Side-chain changes in a minibinder against a Fis family regulator

The site on this Fis family transcriptional regulator from Actinomycetota poses a mixed chemical problem. Its strands expose alanine, valine and leucine close to arginine, aspartate and glutamate, so a binder has to cover nonpolar surface while leaving nearby charges with either water or a partner. All structures here are computed, and every gain or loss in binding is a prediction, not a measurement.

Target sequence: MPERDPLVELLDEGRAGAGRVARARERALRQAAEEEASLAGTLVDLAERGSRVVVRTETGRAHAGVVEGVGGDYCVVRSDTGVAAHLRLAAVTTVRPSPGERHAPASGDRVAAADTLLVEALGRVAHQRPDVALVTRGGDVVVGTLRAVGADVVTVWPGPGPGTEGPCYVAADAITEALIEP

Starting binder, 93 residues: PSEKRKIAIKAIREGIEQLEKFLKGEVSKKSAQDAVGEAVRKVYAVGERELSNIAHLLDVYNTNSFNSDDPEYANFIAKIMIRHLEKLLSKLQ

Folding the sequences together gives this model.
């Protein structure tokens, strides 16, 4: 039977102890980051990692893609085909990594990357007259062409292109999601 | 292309066709949804990570947002799903 040198045993115990301390420190640092976490900070970390996610909103809809950016009150999830889902942070209920992504928890203690508001982001793309689907927190759906964005109202022309119906006016602060097709 | 790629290509084309018919009111949502689900499974069977990632995003739309009771929203989602199928087709051919 091999007998262990008392010195070797002491060194092995020291290494085991250092390993336990390192793992304990990692757990403590992770817990501290989790206790400081915000939804916006978590999404910033996921965006920086390039992680594919599935985001659900309070109306029960799900959007899959990469977090492209996080603003003051929204985030953008972009699919591989270029469709951008602009999601109001207050309406986000869950964020899950897609299958096949690493499962390490995101660090949620980051600060949001920008102060841009959802209404401002929509205003920037409105001059392109994109096809859009808007969902309000009451569950109303407005589909059409994004025509204009004012201070607190979004104007959508129903159906593709100019049509036989007048515009729909949507309260900007009611919008939980805006799908924009390039 | 391998036999699995050929099977996936056929299923993708059938998924596109069913979604286009759904947009015209010619088939039910269930029929289109089933065809897209079959396309997703055949793409997974090819076993290529890039293709499987696109198929997963398509599957999320197919099993969640496409189920919307709002027909205009479902039509919007159907067009998005067609774009994902077309991207898969492009990469397989």
């Amino acid at each position: 039977m091999p007998e262990r040198d008392p010195l070797v045993e002491l060194l092995d115990e020291g290494r085991a102890g250092a390993g336990r301390v390192a793992r304990a420190r990692e757990r403590a640092l992770r817990q501290a980051a989790e206790e400081e976490a915000s939804l916006a900070g978590t999404l910033v970390d996921l965006a920086e990692r390039g992680s594919r996610v599935v985001v659900r909103t309070e109306t029960g809809r799900a959007h899959a893609g990469v977090v492209e950016g996080v603003g003051g009150d929204y985030c953008v999830v972009r699919s591989d085909t270029g469709v951008a889902a602009h999601l109001r942070l207050a309406a986000v209920t869950t964020v899950r990594p897609s299958p096949g992504e690493r499962h390490a928890p995101a660090s949620g203690d980051r600060v949001a990357a920008a102060d841009t508001l959802l209404v401002e982001a929509l205003g920037r793309v409105a001059h392109q007259r994109p096809d859009v689907a808007l969902v309000t927190r009451g569950g109303d759906v407005v589909v059409g062409t994004l025509r204009a964005v004012g201070a607190d109202v979004v104007t959508v022309w129903p159906g593709p292109g100019p049509g036989t119906e007048g515009p729909c006016y949507v309260a900007a602060d009611a919008i939980t999601e805006a799908l924009i097709e390039p | 292309p391998s036999e699995k790629r050929k099977i996936a290509i056929k299923a993708i084309r059938e998924g596109i066709e069913q979604l286009e018919k759904f947009l015209k009111g010619e088939v039910s949502k269930k029929s289109a949804q089933d065809a897209v689900g079959e396309a997703v499974r055949k793409v997974y069977a090819v076993g290529e990570r890039e293709l499987s990632n696109i198929a997963h995003l398509l599957d999320v739309y197919n099993t969640n947002s496409f189920n919307s009771d709002d027909p205009e929203y479902a039509n919007f989602i159907a067009k998005i799903m067609i774009r994902h199928l077309e991207k898969l087709l492009s990469k397989l051919q």

The binder meets the target mainly through helix 3, which lies along the region around target Ala62 and Ala64, and helix 4, which reaches from target Val143 to Thr81. Each step alters binder residues in the incumbent, the best design so far, and is judged against it.

Step 1 combines Phe76Tyr and His84Tyr, and predicted affinity falls sharply. In the starting design, Phe76 lies against target Asp131, Val132, Ala133, Leu179 and Glu181, while His84, also on helix 4, touches target Thr81. The variant cannot be placed reliably on the target. A buried hydroxyl at 76 or a larger ring at 84 could be responsible. Neither change is kept.

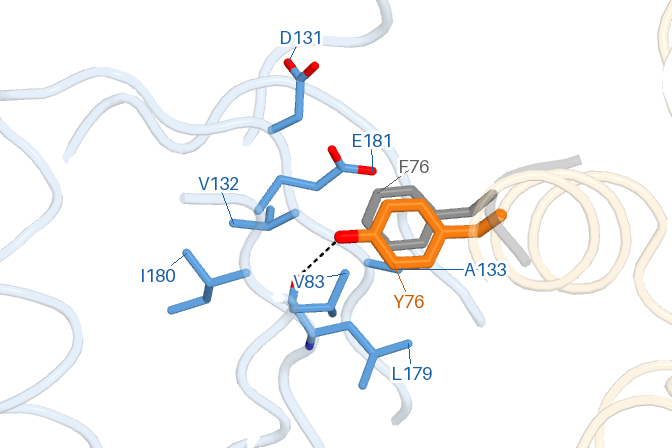
Phe76Tyr, with the old side chain in gray, the new one in orange, and target residues including Val132, Ala133 and Leu179 in blue. Here and below, any dashes link polar atoms that lie close in one sampled model; only those that persist from model to model count as bonds in the text.

Step 2, Ser65His on helix 3, is predicted to be strongly beneficial. Histidine keeps serine's hydrogen bond to the backbone of target Ala62 and also rests against target Arg61. Binder Tyr73 gains a hydrogen bond to the same arginine, while packing shifts around binder Leu57, Val60 and Tyr73. The ring may help hold Arg61 where both helices can use it. This variant becomes the incumbent.

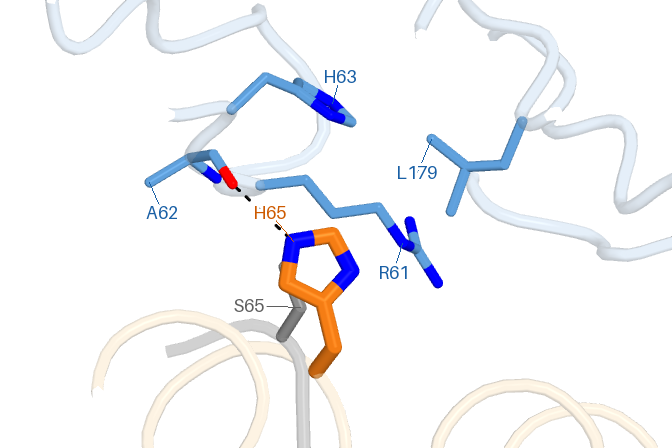
Ser65His beside target Arg61, Ala62 and His63.

Step 3 pairs Ile54Lys with Arg83His and is predicted to be strongly deleterious. On helix 3, lysine turns a packing contact with target Asp80 into a salt bridge. On helix 4, histidine reduces the salt bridge with target Glu181 to a hydrogen bond, and binder Phe76 loses touch with that glutamate. The new ion pair apparently does not repay what is given up. The incumbent stays.

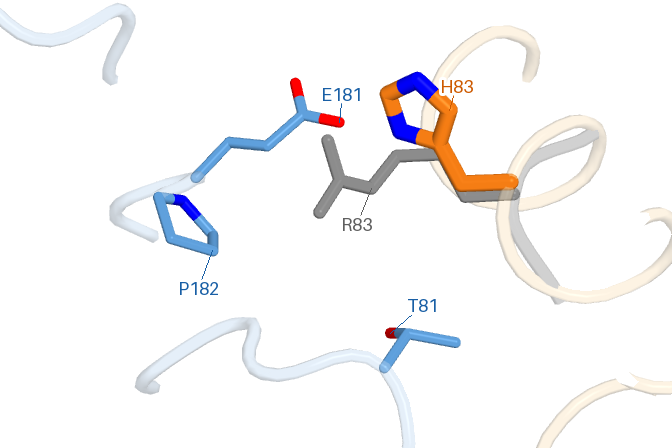
Arg83His with target Thr81, Glu181 and Pro182.

Step 4, Asn53Asp on helix 3, is predicted to be neutral. Aspartate still lies against target Arg52 and adds a salt bridge to it. The attraction may be offset by the cost of stripping water from both charges, as is common at protein surfaces. Asn53 is retained.

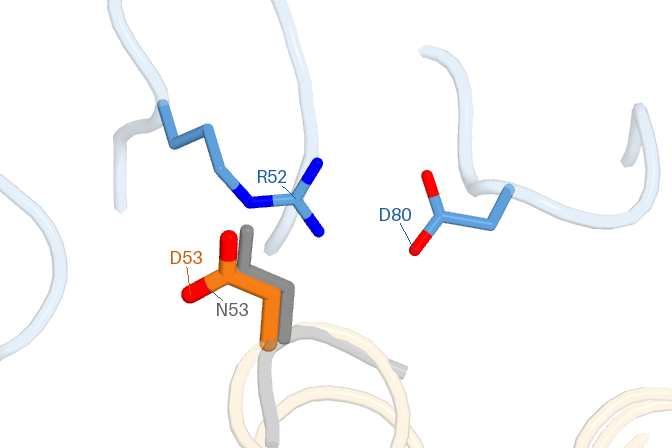
Asn53Asp near target Arg52 and Asp80.

In step 5, Tyr73Thr and Phe76Asn together lower predicted affinity greatly. The incumbent's two helix 4 rings cover target Ala133, Val143 and Leu179, and Tyr73 also hydrogen-bonds to target Arg61. With small polar residues in their place, no dependable bound arrangement emerges, plausibly because too little nonpolar surface remains to seat the helix. Both rings stay.

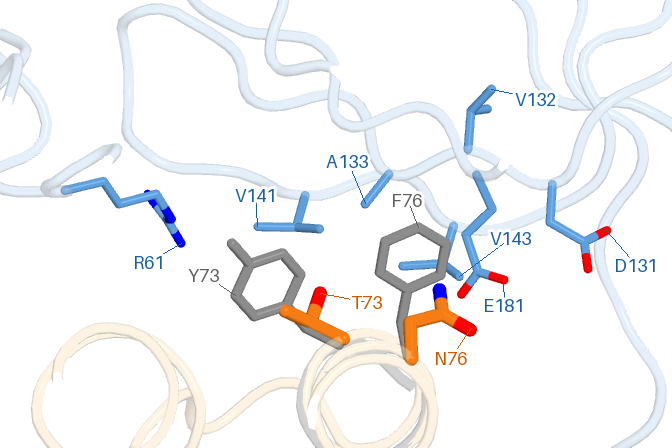
Tyr73Thr and Phe76Asn, with the variant laid onto the earlier design's pose, near target Arg61, Ala133 and Val143.

Step 6 makes Glu72Ala and Lys87Leu, and predicted affinity rises. These sit toward opposite ends of helix 4. Alanine keeps the contact with target Val143. Leucine stays against target Asp80 and Thr81 but gives up lysine's hydrogen bond to the Asp80 backbone, and binder Arg83 gains contact with Thr81. Similar packing with less charge to desolvate may explain the gain, though neither change is tested alone. Both are carried forward.

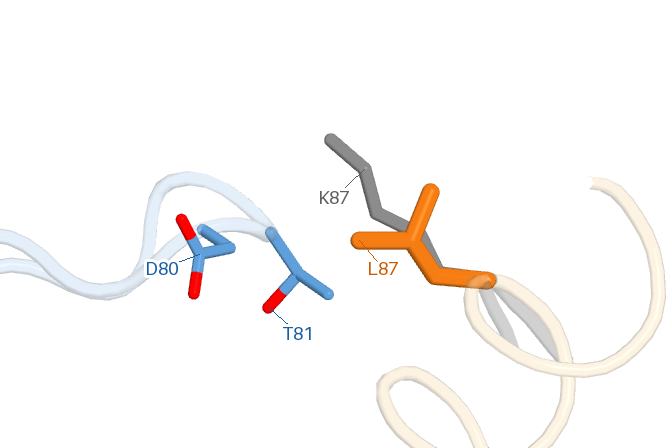
Lys87Leu beside target Asp80 and Thr81.

Step 7, Val60Ala with Phe76Arg, brings a large fall in predicted affinity. Val60 on helix 3 covers target Ala62 and Ala64 in the incumbent, and Phe76 occupies the patch around target Ala133. The variant's placement is too uncertain to assign contacts. Shrinking one nonpolar side chain and putting a charge in place of another could each contribute. The pair is dropped.

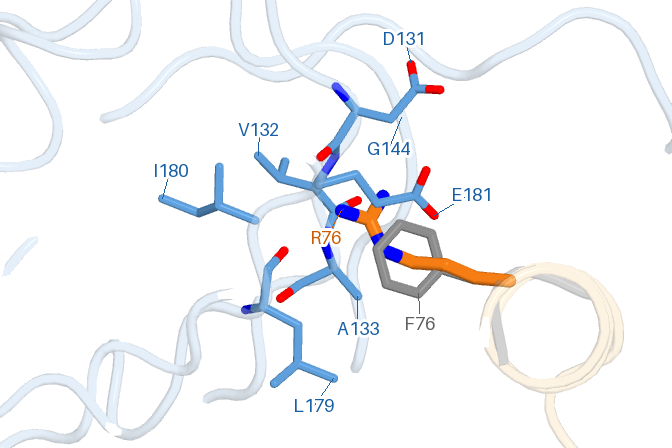
Phe76Arg, with the variant laid onto the earlier design's pose, near target Asp131, Ala133, Leu179 and Glu181.

Step 8, Ala72Asp, leaves predicted affinity about level. Aspartate touches target Val143, as alanine and glutamate do. The position seems tolerant of negative charge, which hints that Lys87Leu matters more in step 6, without proving it. Ala72 stays.

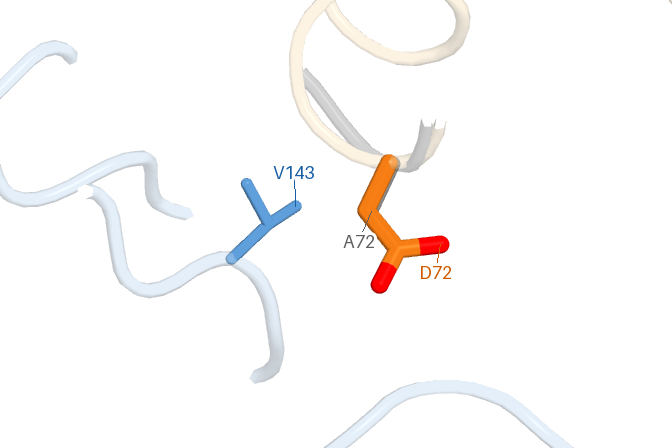
Ala72Asp next to target Val143.

Step 9 introduces Ala72Arg and Phe76His, a pair predicted to be highly deleterious. Arg72 keeps the contact with target Val143 and adds a salt bridge to target Glu165. His76 holds most of phenylalanine's neighbours and hydrogen-bonds to target Glu181, but loses target Leu179. The added polar bonds may be poor compensation for a less hydrophobic ring. The incumbent is unchanged.

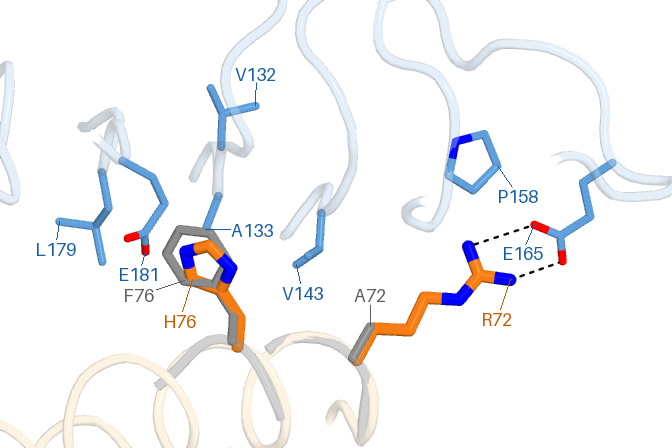
Ala72Arg and Phe76His among target Val143, Glu165, Leu179 and Glu181.

With Leu57Phe and Arg83Phe in step 10, predicted affinity falls steeply. On helix 3, Phe57 extends beyond leucine's partners, target Ala64 and Ser79, to target Arg52, Gly65 and Asp80. Phe83 trades the salt bridge with target Glu181 for contact with target Pro182. Binder Asn53 and Tyr73 lose hydrogen bonds, and binder Ile54 leaves Asp80. Crowding at 57 or the missing charge at 83 may unsettle the interface, and neither is kept.

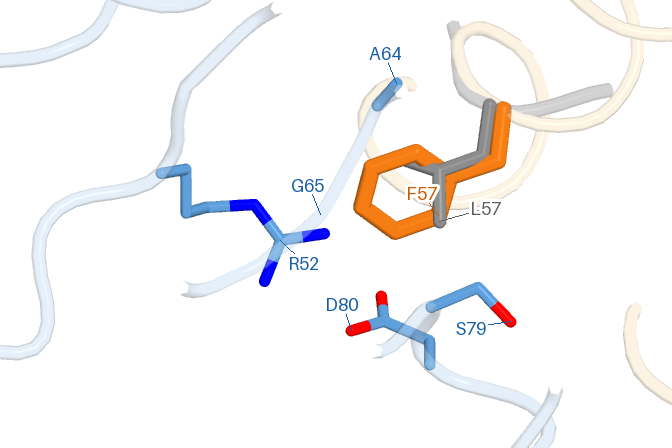
Leu57Phe amid target Arg52, Ala64, Ser79 and Asp80.

Step 11 tries Arg83Thr and Leu87Tyr and is predicted to be strongly deleterious. Thr83 hydrogen-bonds to target Ser79, and the bridge to target Glu181 is gone. Position 87 leaves target Asp80 and Thr81 for target Val54 and Ala62, with a hydrogen bond to target Arg56. Such different partners suggest that helix 4 has slipped to a poorer seat. The incumbent holds.

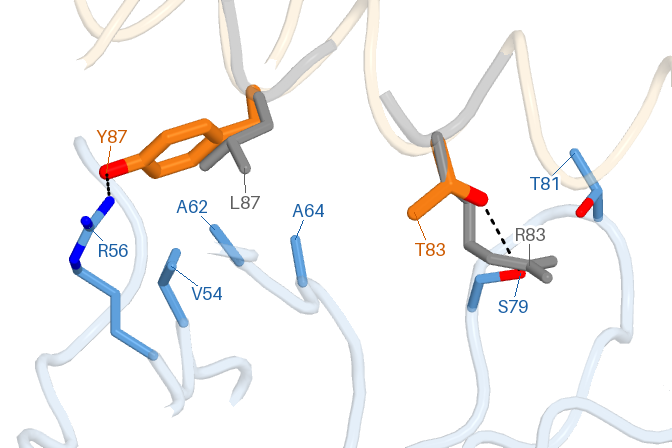
Arg83Thr and Leu87Tyr, with the old binder laid onto the new pose, near target Val54, Arg56, Ala62 and Ser79.

Step 12 joins Ile54Lys to Phe76Leu, and predicted affinity falls by a wide margin. Lys54 again pairs with target Asp80. Leu76 reaches only target Glu181, leaving the nonpolar patch, and binder Tyr73 loses its hydrogen bond to target Arg61. Hydrophobicity without a broad ring may be insufficient at 76, although Lys54, present also in step 3, could share the cost. Both are discarded.

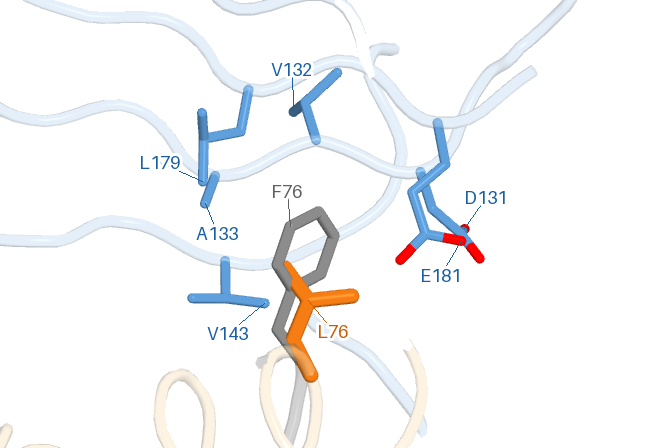
Phe76Leu with target Val132, Ala133, Leu179 and Glu181.

Step 13, Leu57Gln with His84Asn, is predicted to be beneficial. Glutamine preserves leucine's contacts with target Ala64 and Ser79, and also reaches target Asp80 and hydrogen-bonds to its backbone. Asn84 touches target Thr81 as histidine does. Binder Asn53 loses a backbone hydrogen bond to target Arg52, and binder Arg83 leaves Thr81. A slim amide plausibly suits this polar loop edge, but the gain belongs to the pair, and both enter the incumbent.

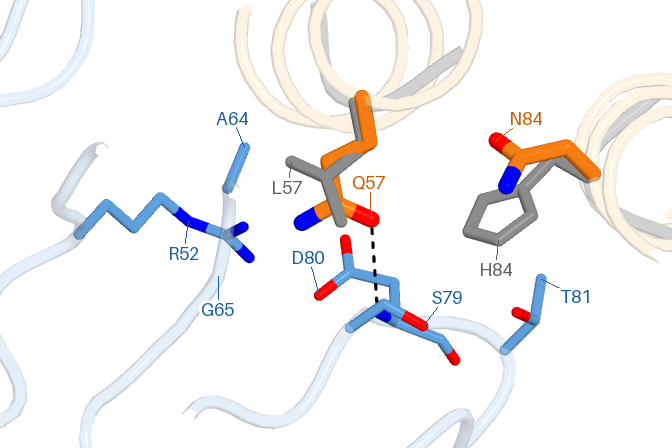
Leu57Gln and His84Asn beside target Ala64, Ser79, Asp80 and Thr81.

Step 14 makes Gln57Tyr and Arg83Asp, and predicted affinity falls sharply. The binder sits differently on the target. Tyr57 lies against target Arg61 and Val141, with the backbone bond to target Asp80 lost, and Asp83 hydrogen-bonds to target Ser79 and Thr81 instead of pairing with target Glu181. Charge reversal near that glutamate, bulk at 57, or both may drive the move. The variant is set aside.

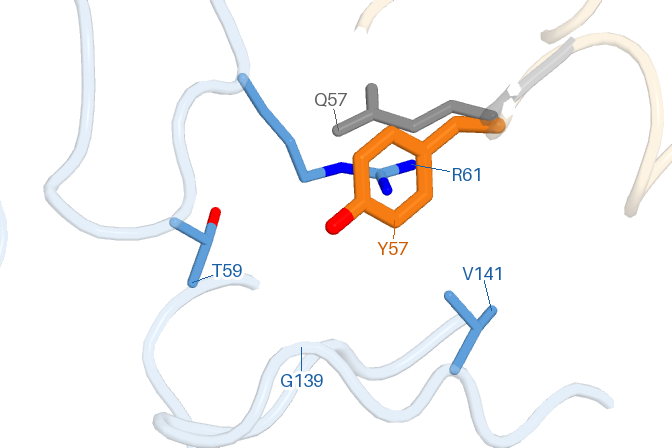
Gln57Tyr, with the old binder laid onto the new pose, near target Arg61 and Val141.

Step 15, Arg49Gln on helix 3, is predicted to be neutral. Arginine hydrogen-bonds to the backbone of target Gly100, whereas glutamine only grazes target Pro99. A bond from a flexible side chain to a peripheral loop seems to be worth little. Arg49 remains.

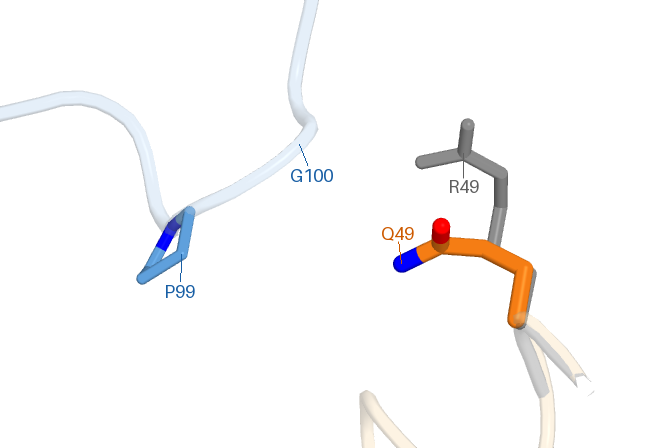
Arg49Gln beside target Pro99 and Gly100.

Step 16 is Tyr73Ile alone, and the fall in predicted affinity is large. Tyrosine spans target Ala133, Val141, Val143 and Leu179 while hydrogen-bonding to target Arg61. Isoleucine retains only Val141. The loss can be assigned to this position, and probably reflects both the shorter reach and the missing hydroxyl. Tyr73 stays.

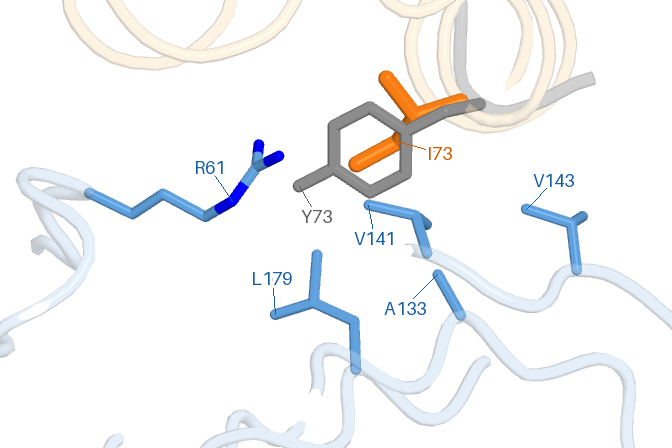
Tyr73Ile among target Arg61, Ala133, Val141, Val143 and Leu179.

Step 17 combines Lys29Gln and Asn84Met, with a neutral predicted result. Position 29 on helix 2 has no consistent contact with the target in either form. Methionine touches target Thr81 just as asparagine does. Binder Gln57 and Val60 gain contacts with target Asp80 and Ala64 respectively, and the structure does not explain why these bring no benefit. The incumbent is retained.

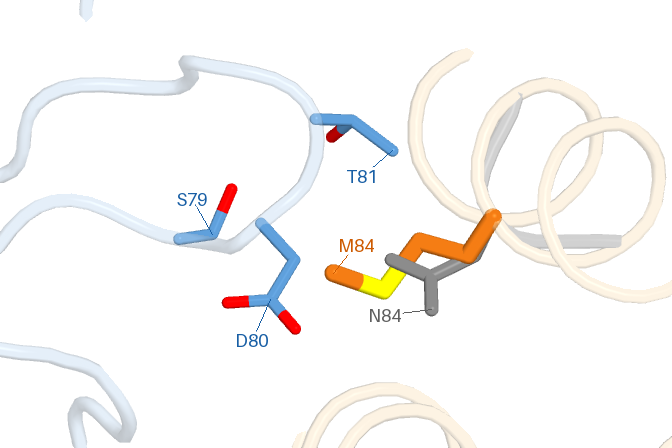
Asn84Met near target Ser79, Asp80 and Thr81.

Step 18, Phe76Arg on its own, is predicted to be strongly deleterious. Arginine forms salt bridges with target Asp131 and Glu181 but abandons target Val132, Ala133 and Leu179, and binder Tyr73 loses its hydrogen bond to target Arg61. Covering the nonpolar floor of this patch appears to matter more than matching the acids at its rim. Phe76 is kept.

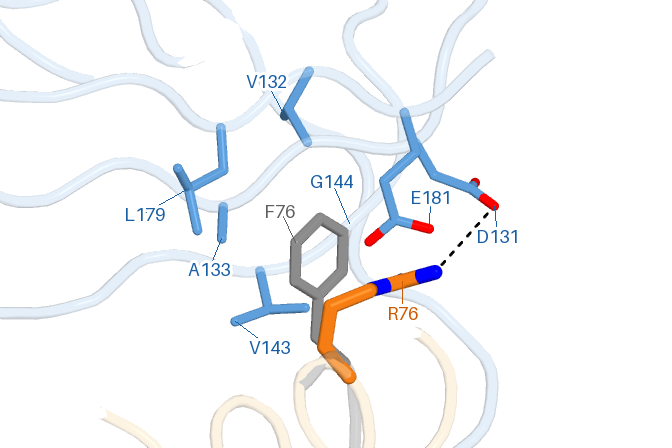
Phe76Arg with target Asp131, Ala133, Leu179 and Glu181.

The best design overall is the incumbent from step 13. It carries Leu57Gln, Ser65His, Glu72Ala, His84Asn and Lys87Leu, its interface is modelled with confidence, and its predicted affinity is far above that of the start.

Final binder: PSEKRKIAIKAIREGIEQLEKFLKGEVSKKSAQDAVGEAVRKVYAVGERELSNIAHQLDVYNTNHFNSDDPAYANFIAKIMIRNLELLLSKLQ

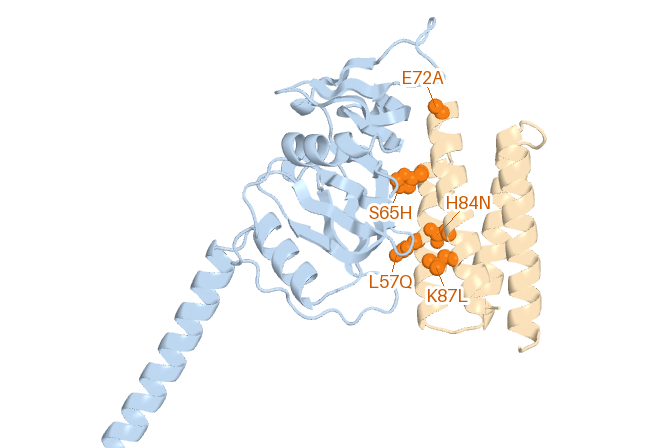
The whole final complex, with the target in pale blue, the binder in pale orange, and side chains that differ from the start as orange spheres.

The predictions favor a binder that lays two aromatic rings, Tyr73 and Phe76, over the target's Ala133, Val143 and Leu179. A single replacement at either position is enough for a large predicted loss. They also favor histidine at binder position 65, which engages target Arg61 alongside Tyr73 and bonds to the backbone of target Ala62. Binder Asn64 bonds to the neighbouring backbone too, but is never varied.

Around target Asp80 and Thr81, the favored binder residues are Ile54, Gln57, Asn84 and Leu87, with Arg83 reaching target Glu181. That evidence comes from paired changes and is less certain, though every variant that replaces Arg83, or puts lysine at 54 or an aromatic ring at 57, fares much worse. Binder positions 49, 53, 72 and 84 each accept at least one alternative with little predicted effect. Above all, the predictions argue against trading aromatic coverage of the nonpolar strands for extra salt bridges or hydrogen bonds at their edge.